Scientist: The target is an ArsR/SmtB family transcription factor from Myxococcaceae, possibly just one domain: MKVIPSTLADVFKALSDEHRLKMLDFIATKDPDACRTGEGICACDVQDFIGLAQPTVSQHLRILVDAGLLDVERRGKWNYYTLNAKGFTSAQKALEHFQTLAPSTRKLRPAS

The starting nanobody, numbered sequentially, is: EVQLVESGGGLVQAGGSLRLSCVASGITSFGFTLAWYRQPPGNERDWVATIAIFTTRYADSVKGRFTVSRDNAKNTLYLQMNSLEPEDTATYYCWDYLNKIWGQGTLVTVSS

Backbone model:
């Protein structure tokens, strides 16, 4: 692996964009057999869905891959994208941590 | 014991409308991304619509005529079908991407 693991802040930065959230959801729910190559979801499929220029789509996909939220696999001339489940774990735990400590979910009463 | 139950199907004249419902029972959490599929008589199951966190998507054949929506308080997915055509005749199924379960289906018959 030539890539340093992403920090928690990098994951939240990657998730803080409406286009990238839409791209993640599309990649997670699109039938790979119904895509351009029939073999998986490539950048062109994402571009057709989101309607942004190819350089912009490529930049968003790179941000998601670098944050560890997407895996990319090159097969021939195509790059195929899938969600990386491990990449979401740290953000999930951080959100759960704050949710658990919020005053409305935990109340302390003085001891008698 | 987790089930999705569709309802609202029936016989309707071309140009008419129907509203389908899909209710989750026994599920402690409904998935964020839900879809409608349909299976015309003697044919394979076709994708109709998907509702996700930030997006909705529709098959070209139903765009502008069908609307997917959800009511999280009732744990219910809806499909409003307007301007129905005989080609819309099918058994309609809901799908939950998180729980990976299908509903049992509801038959829609559109007469000319």
């Amino acid at each position: 692996m030539k890539v340093i693991p992403s920090t928690l802040a990098d994951v939240f930065k990657a998730l803080s964009d409406e286009h990238r959230l839409k791209m993640l959801d599309f990649i997670a729910t699109k039938d790979p057999d119904a895509c351009r190559t029939g073999e998986g979801i490539c950048a062109c499929d994402v571009q057709d869905f989101i309607g942004l220029a190819q350089p912009t789509v490529s930049q968003h996909l790179r941000i998601l891959v670098d944050a560890g939220l997407l895996d990319v696999e090159r097969r021939g001339k195509w790059n195929y994208y899938t969600l990386n489940a491990k990449g979401f774990t740290s953000a999930q735990k951080a959100l759960e941590h704050f949710q658990t400590l919020a005053p409305s979910t935990r109340k302390l009463r003085p001891a008698s | 014991e987790v089930q999705l139950v569709e309802s609202g199907g029936g016989l309707v004249q071309a140009g008419g409308s129907l509203r389908l419902s899909c209710v989750a029972s026994g599920i402690t959490s409904f998935g964020f991304t839900l879809a409608w599929y349909r299976q015309p008589p003697g044919n394979e199951r076709d994708w109709v619509a998907t509702i996700a966190i930030f997006t909705t998507r529709y098959a070209d054949s139903v765009k502008g005529r069908f609307t997917v929506s959800r009511d999280n308080a009732k744990n219910t997915l809806y499909l409003q079908m307007n301007s129905l055509e005989p080609e819309d005749t099918a058994t309609y199924y809901c799908w939950d991407y998180l729980n990976k379960i299908w509903g049992q289906g509801t038959l829609v018959t559109v007469s000319s």

Colleague: All structures and effects on binding here are computed, not measured.

Scientist: Is A52I, in the binder's CDR2, harmful or helpful?

Colleague: Harmful, the prediction says. Isoleucine adds branched bulk, but neither design has a reliable placement on the target, so contacts can't explain the loss. The starting design remains the parent.

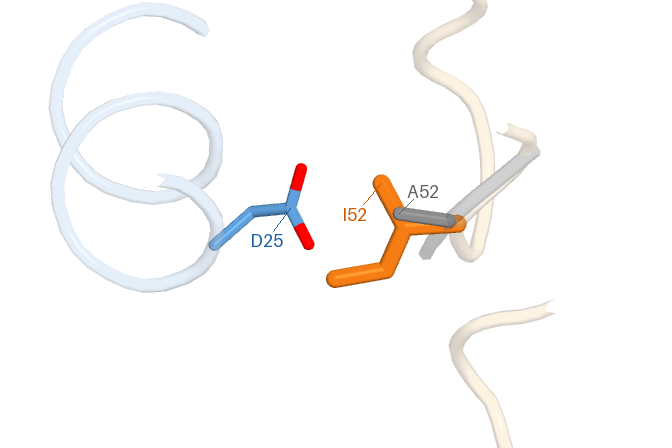
A52I near target D25, with the old binder laid onto the new pose, the old side chain gray, the new one orange and target residues blue. Each close-up shows one of several predicted models, with close polar atoms joined by dashes; some don't hold up in repeat predictions, and the text doesn't count them.

Scientist: Tell me if R57S, also in CDR2, compromises binding.

Colleague: Yes, predicted binding is compromised. A long, positive side chain becomes a short, neutral one, but the pose stays uncertain, so I can't name a lost interaction. R57 stays.

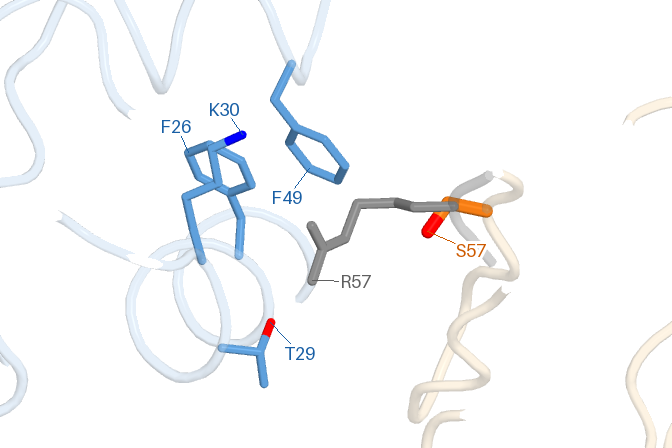
R57S with target F26, T29, K30 and F49.

Scientist: Could R57K weaken the interaction with the target?

Colleague: Yes, it likely weakens it. Lysine preserves the charge without arginine's flat guanidinium group, though with no trustworthy pose I can't say whether that is the reason. The parent is unchanged.

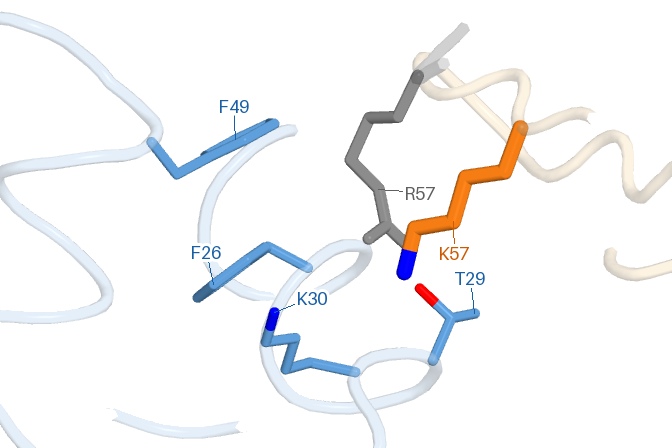
R57K with target F26, T29, K30 and F49.

Scientist: Is binding better after Y97D in CDR3, or not?

Colleague: Not. It's predicted to be worse. An aromatic ring gives way to a small acid, and the binder's placement is still unresolved, leaving no contacts to interpret. We keep Y97.

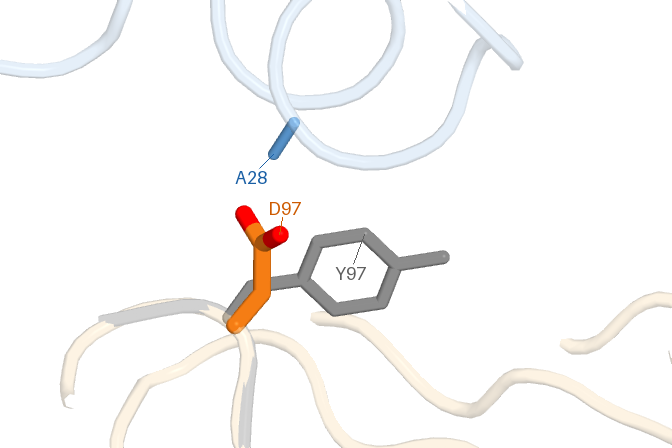
Y97D near target A28, with the old binder laid onto the new pose.

Scientist: How would F32P, in CDR1, change the binder's engagement with the target?

Colleague: It greatly strengthens predicted engagement, and this variant becomes the parent. There is now a credible pose, with CDR2 against the target's helical residues L21, K22 and D25. Yet P32 makes no consistent contact itself, so the benefit is presumably indirect. Proline may restrict the loop's shape, or removing the phenyl ring may clear an obstruction.

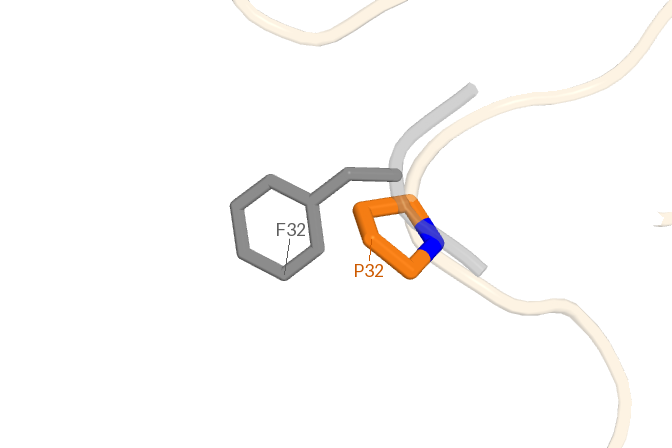
F32P, with no target residue close enough to be drawn.

Scientist: Is F54R, in CDR2, harmful or helpful?

Colleague: Very harmful, by the prediction. In the parent, F54 rests against the target's L21, K22 and D25, and makes a backbone hydrogen bond to D25. With arginine, the pose becomes unreliable again. Leucine and the hydrocarbon stem of lysine offer a greasy surface, which probably suits a ring better than a positive group, even with an aspartate nearby. F54 stays.

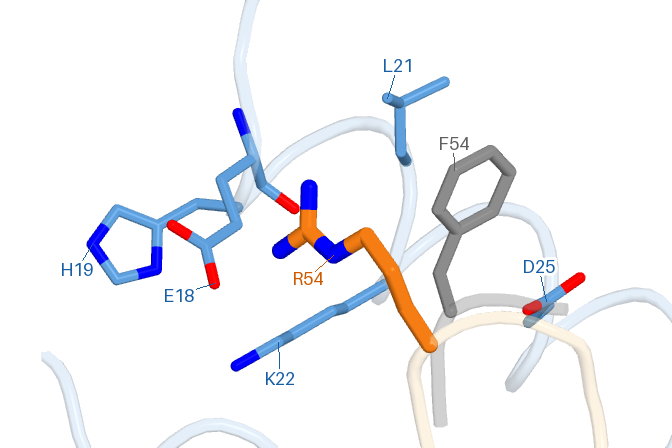
F54R with target E18, H19, L21, K22 and D25, the variant laid onto the earlier design's pose.

Scientist: Tell me if F54W compromises binding.

Colleague: No, modelled binding is intact, at about the parent's level. Tryptophan covers the same three target residues and retains the backbone bond to D25. The site seems to accept a larger aromatic without rewarding it, so phenylalanine is retained.

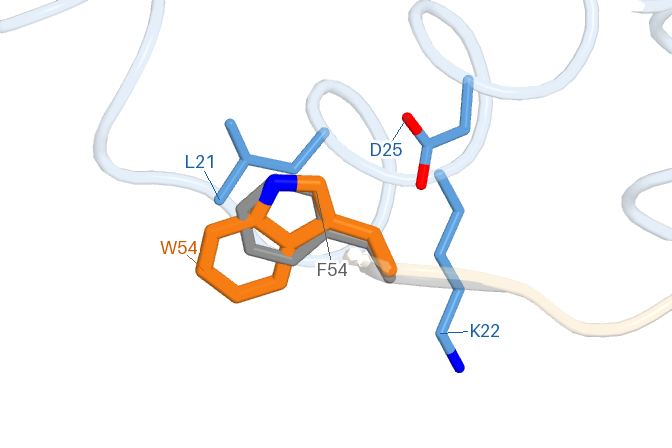
F54W with target L21, K22 and D25.

Scientist: Could T33A in CDR1, together with T55I in CDR2, weaken the interaction?

Colleague: Unlikely; the pair should strengthen it, and both mutations enter the parent. Binder position 33 only grazes the target's T29, before and after. T55 lay against the target's K22, D25 and F49, and isoleucine keeps those while adding F26. Two hydrogen bonds disappear, from the backbone of 55 to D25 and from binder R57 to T29. Hydrophobic contact with the two phenylalanines may outweigh those losses, but this step can't separate the two mutations' contributions.

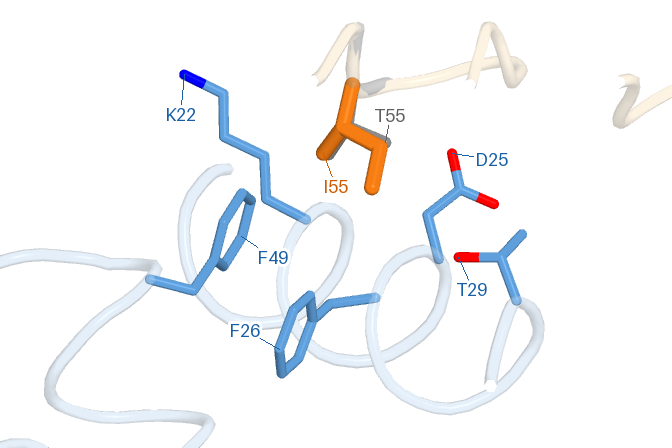
T55I with target K22, D25, F26, T29 and F49.

Scientist: Is binding better after G31P in CDR1, or not?

Colleague: Better, yes, in the prediction, so P31 is carried forward. Neither residue touches the target consistently, and contacts don't explain the gain. Replacing flexible glycine with a second proline beside P32 might help hold the loop in a suitable shape.

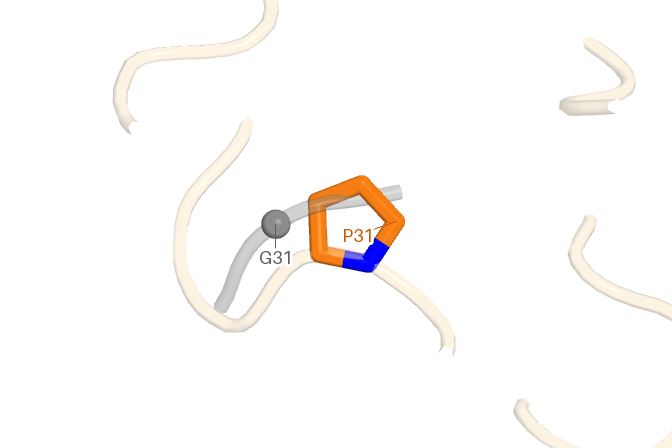
G31P, with no target residue near enough to show.

Scientist: How would F54I change the binder's engagement?

Colleague: It weakens computed engagement, so F54 remains. Isoleucine still meets the target's L21, K22 and D25 and keeps the backbone bond, while binder I55 even gains a backbone bond to D25. The contacts alone don't account for the drop. My inference is that a broad, flat ring covers this helix surface better than a branched chain.

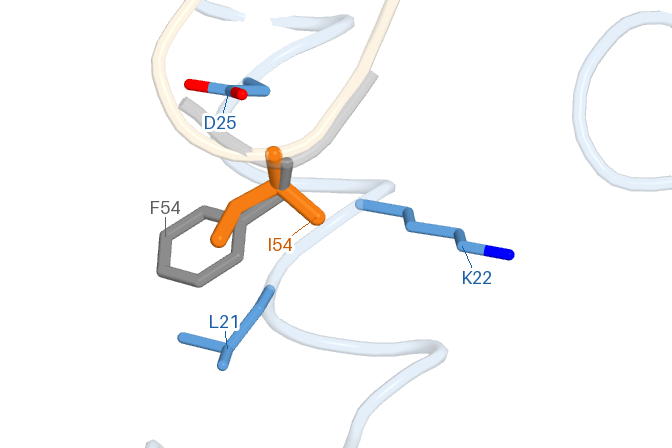
F54I with target L21, K22 and D25.

Scientist: On the present parent, is R57K harmful or helpful?

Colleague: Strongly harmful, according to the prediction. R57 lies against the target's F26 and F49, close to the like charge of its loop residue K30. Lysine is no longer close to that charge, but keeps only F49. Guanidinium groups stack well on aromatic rings, which may be why the same charge on lysine is no substitute. We keep arginine.

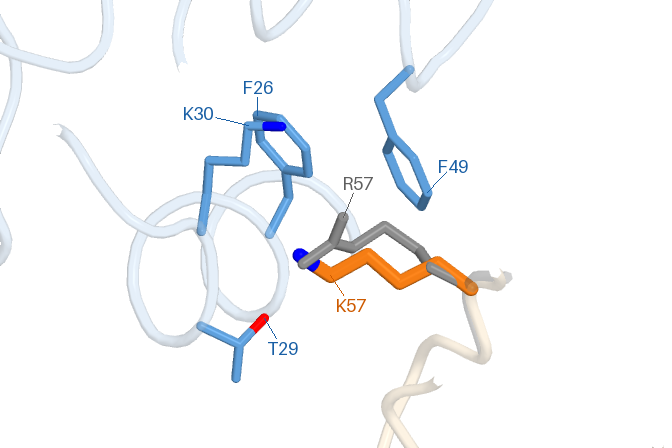
R57K beside target F26, T29, K30 and F49.

Scientist: Tell me if Y97T compromises binding.

Colleague: Yes, predicted binding is severely compromised. Y97 leans on the target's T29 and hydrogen-bonds to its backbone, whereas threonine makes no lasting contact. It has a hydroxyl too, but probably lacks the reach to use it from CDR3. Tyrosine stays.

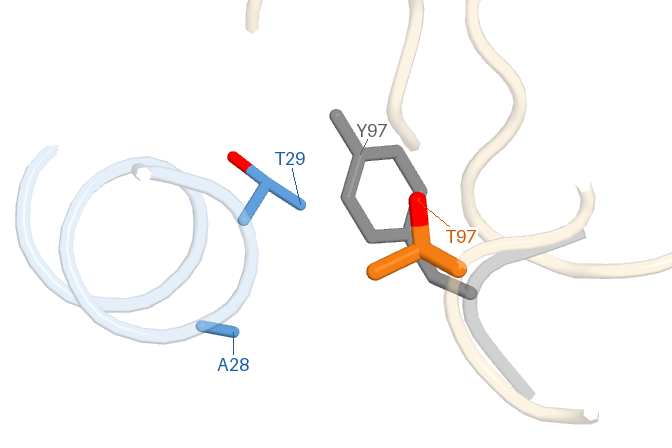
Y97T with target A28 and T29.

Scientist: Could R57S weaken the interaction on this parent?

Colleague: Yes, it likely does, so R57 stays. Like lysine, serine retains the target's F49 and loses F26, and removing the charge near K30 doesn't compensate. Both results suggest that covering the two rings matters. The contacts don't explain why serine's predicted loss is smaller than lysine's.

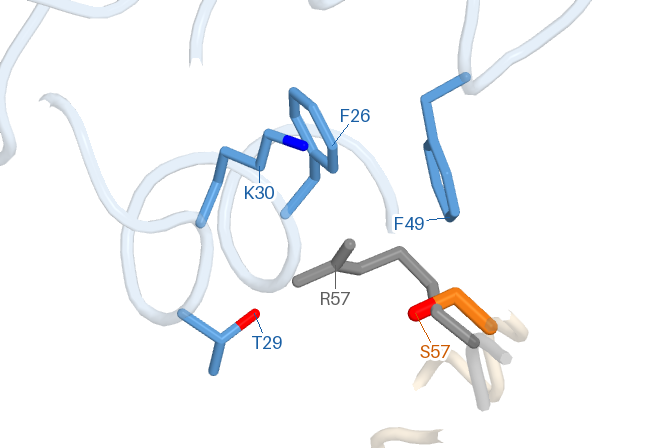
R57S beside target F26, T29, K30 and F49.

Scientist: Is binding better after F54L, or not?

Colleague: Not. It's expected to be worse, and the parent stands. Leucine keeps the target's L21 and K22 and the backbone bond to D25, but no longer nestles against D25. Elsewhere, binder I55 gains a backbone bond to D25, and R57 bonds to the backbone of target T29. Those additions don't rescue it. Taken with isoleucine and tryptophan, this suggests that position 54 needs an aromatic ring as well as hydrophobicity.

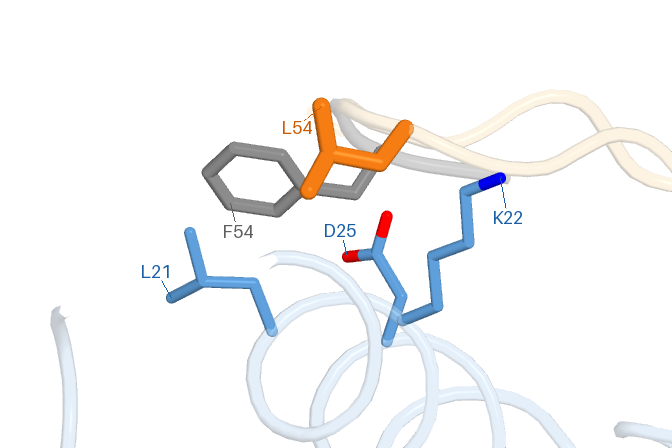
F54L with target L21, K22 and D25.

Scientist: How would I55E change the binder's engagement?

Colleague: It sharply weakens modelled engagement. Of I55's target partners, K22, D25, F26 and F49, glutamate keeps only F49, and it forms no salt bridge with K22. A carboxylate is probably unwelcome beside two aromatic rings and an aspartate. I55 is retained, and this time its importance shows in a single mutation.

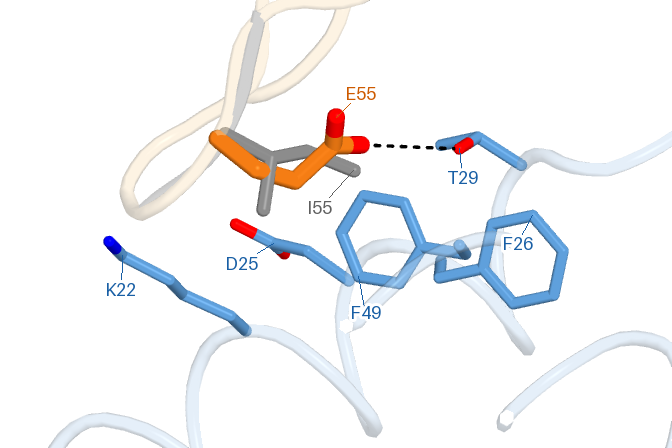
I55E with target K22, D25, F26, T29 and F49.

Scientist: Is T28P in CDR1, combined with T56I in CDR2, harmful or helpful?

Colleague: Neither, apparently; predicted binding is about the same. These binder positions make no sustained target contact before or after, even though 56 sits between two interface residues. Another proline and another hydrophobic side chain bring no net benefit here, and neither is carried forward.

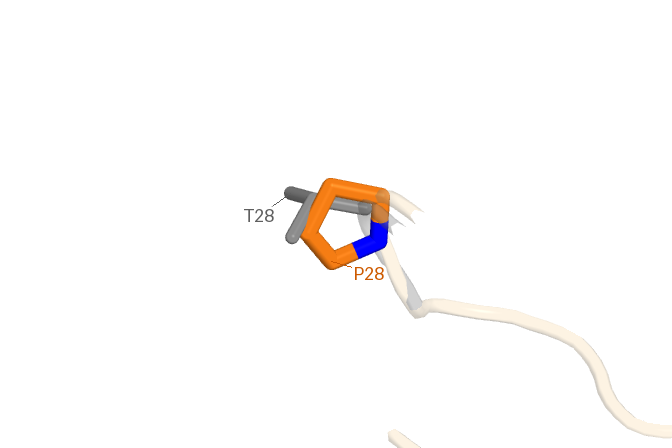
T28P, with no target residue within drawing range.

Scientist: Tell me if T50D with R57D, both in CDR2, compromises binding.

Colleague: Yes, predicted binding is heavily compromised, and both are dropped. In the parent, T50 touches the target's T29, while R57 covers F26 and F49. With two aspartates, no dependable pose remains. An acid at 57 might seem a match for target K30, but it gives up arginine's long, flat surface. Since the mutations come together, I can't divide the blame.

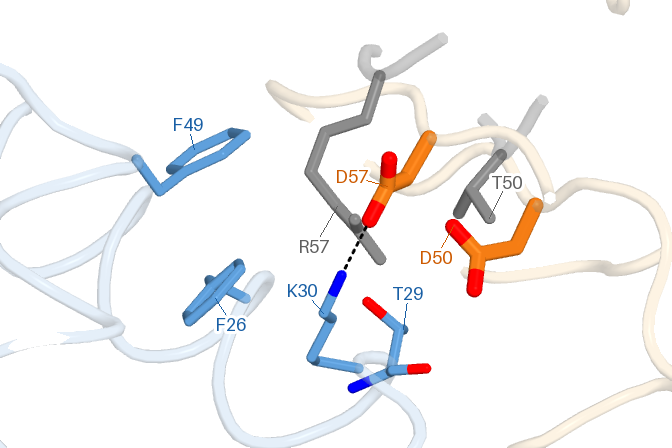
T50D and R57D with target F26, T29, K30 and F49.

Scientist: Which design comes out best overall?

Colleague: The one carrying G31P, F32P, T33A and T55I, which has a confidently modelled interface and far better predicted binding than the start: EVQLVESGGGLVQAGGSLRLSCVASGITSFPPALAWYRQPPGNERDWVATIAIFITRYADSVKGRFTVSRDNAKNTLYLQMNSLEPEDTATYYCWDYLNKIWGQGTLVTVSS

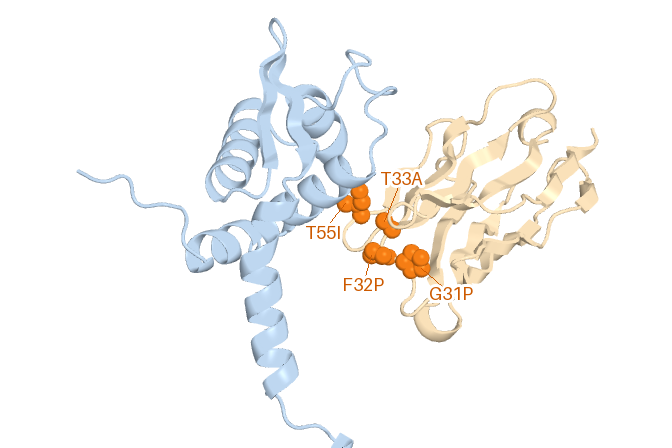
The whole final complex, with the target pale blue, the binder pale orange and side chains that differ from the start as orange spheres.

Scientist: So what does this target want from a binder?

Colleague: The predictions favor covering its helical residues L21, K22, D25, F26, T29 and F49, mostly with CDR2. Binder position 54 wants an aromatic, phenylalanine or tryptophan, against L21, K22 and D25. Position 55 suits hydrophobic isoleucine, reaching F26 and F49, and 57 favors arginine across those same rings despite nearby K30. In CDR3, position 97 wants tyrosine, long enough to bond to the backbone of T29.

Around that core, binder I53 and F54 make backbone hydrogen bonds to target D25, while A52 touches D25 and T50 touches T29. Prolines at binder positions 31 and 32 are favored too, perhaps for shaping CDR1.

The predictions argue against arginine or aliphatic replacements at 54, glutamate at 55, lysine or serine at 57, short side chains at 97, and paired aspartates at 50 and 57. Isoleucine at 52 is also disfavored, though only tried while the pose was uncertain. Avoid trading aromatic and hydrophobic coverage for an apparent charge match or an extra hydrogen bond.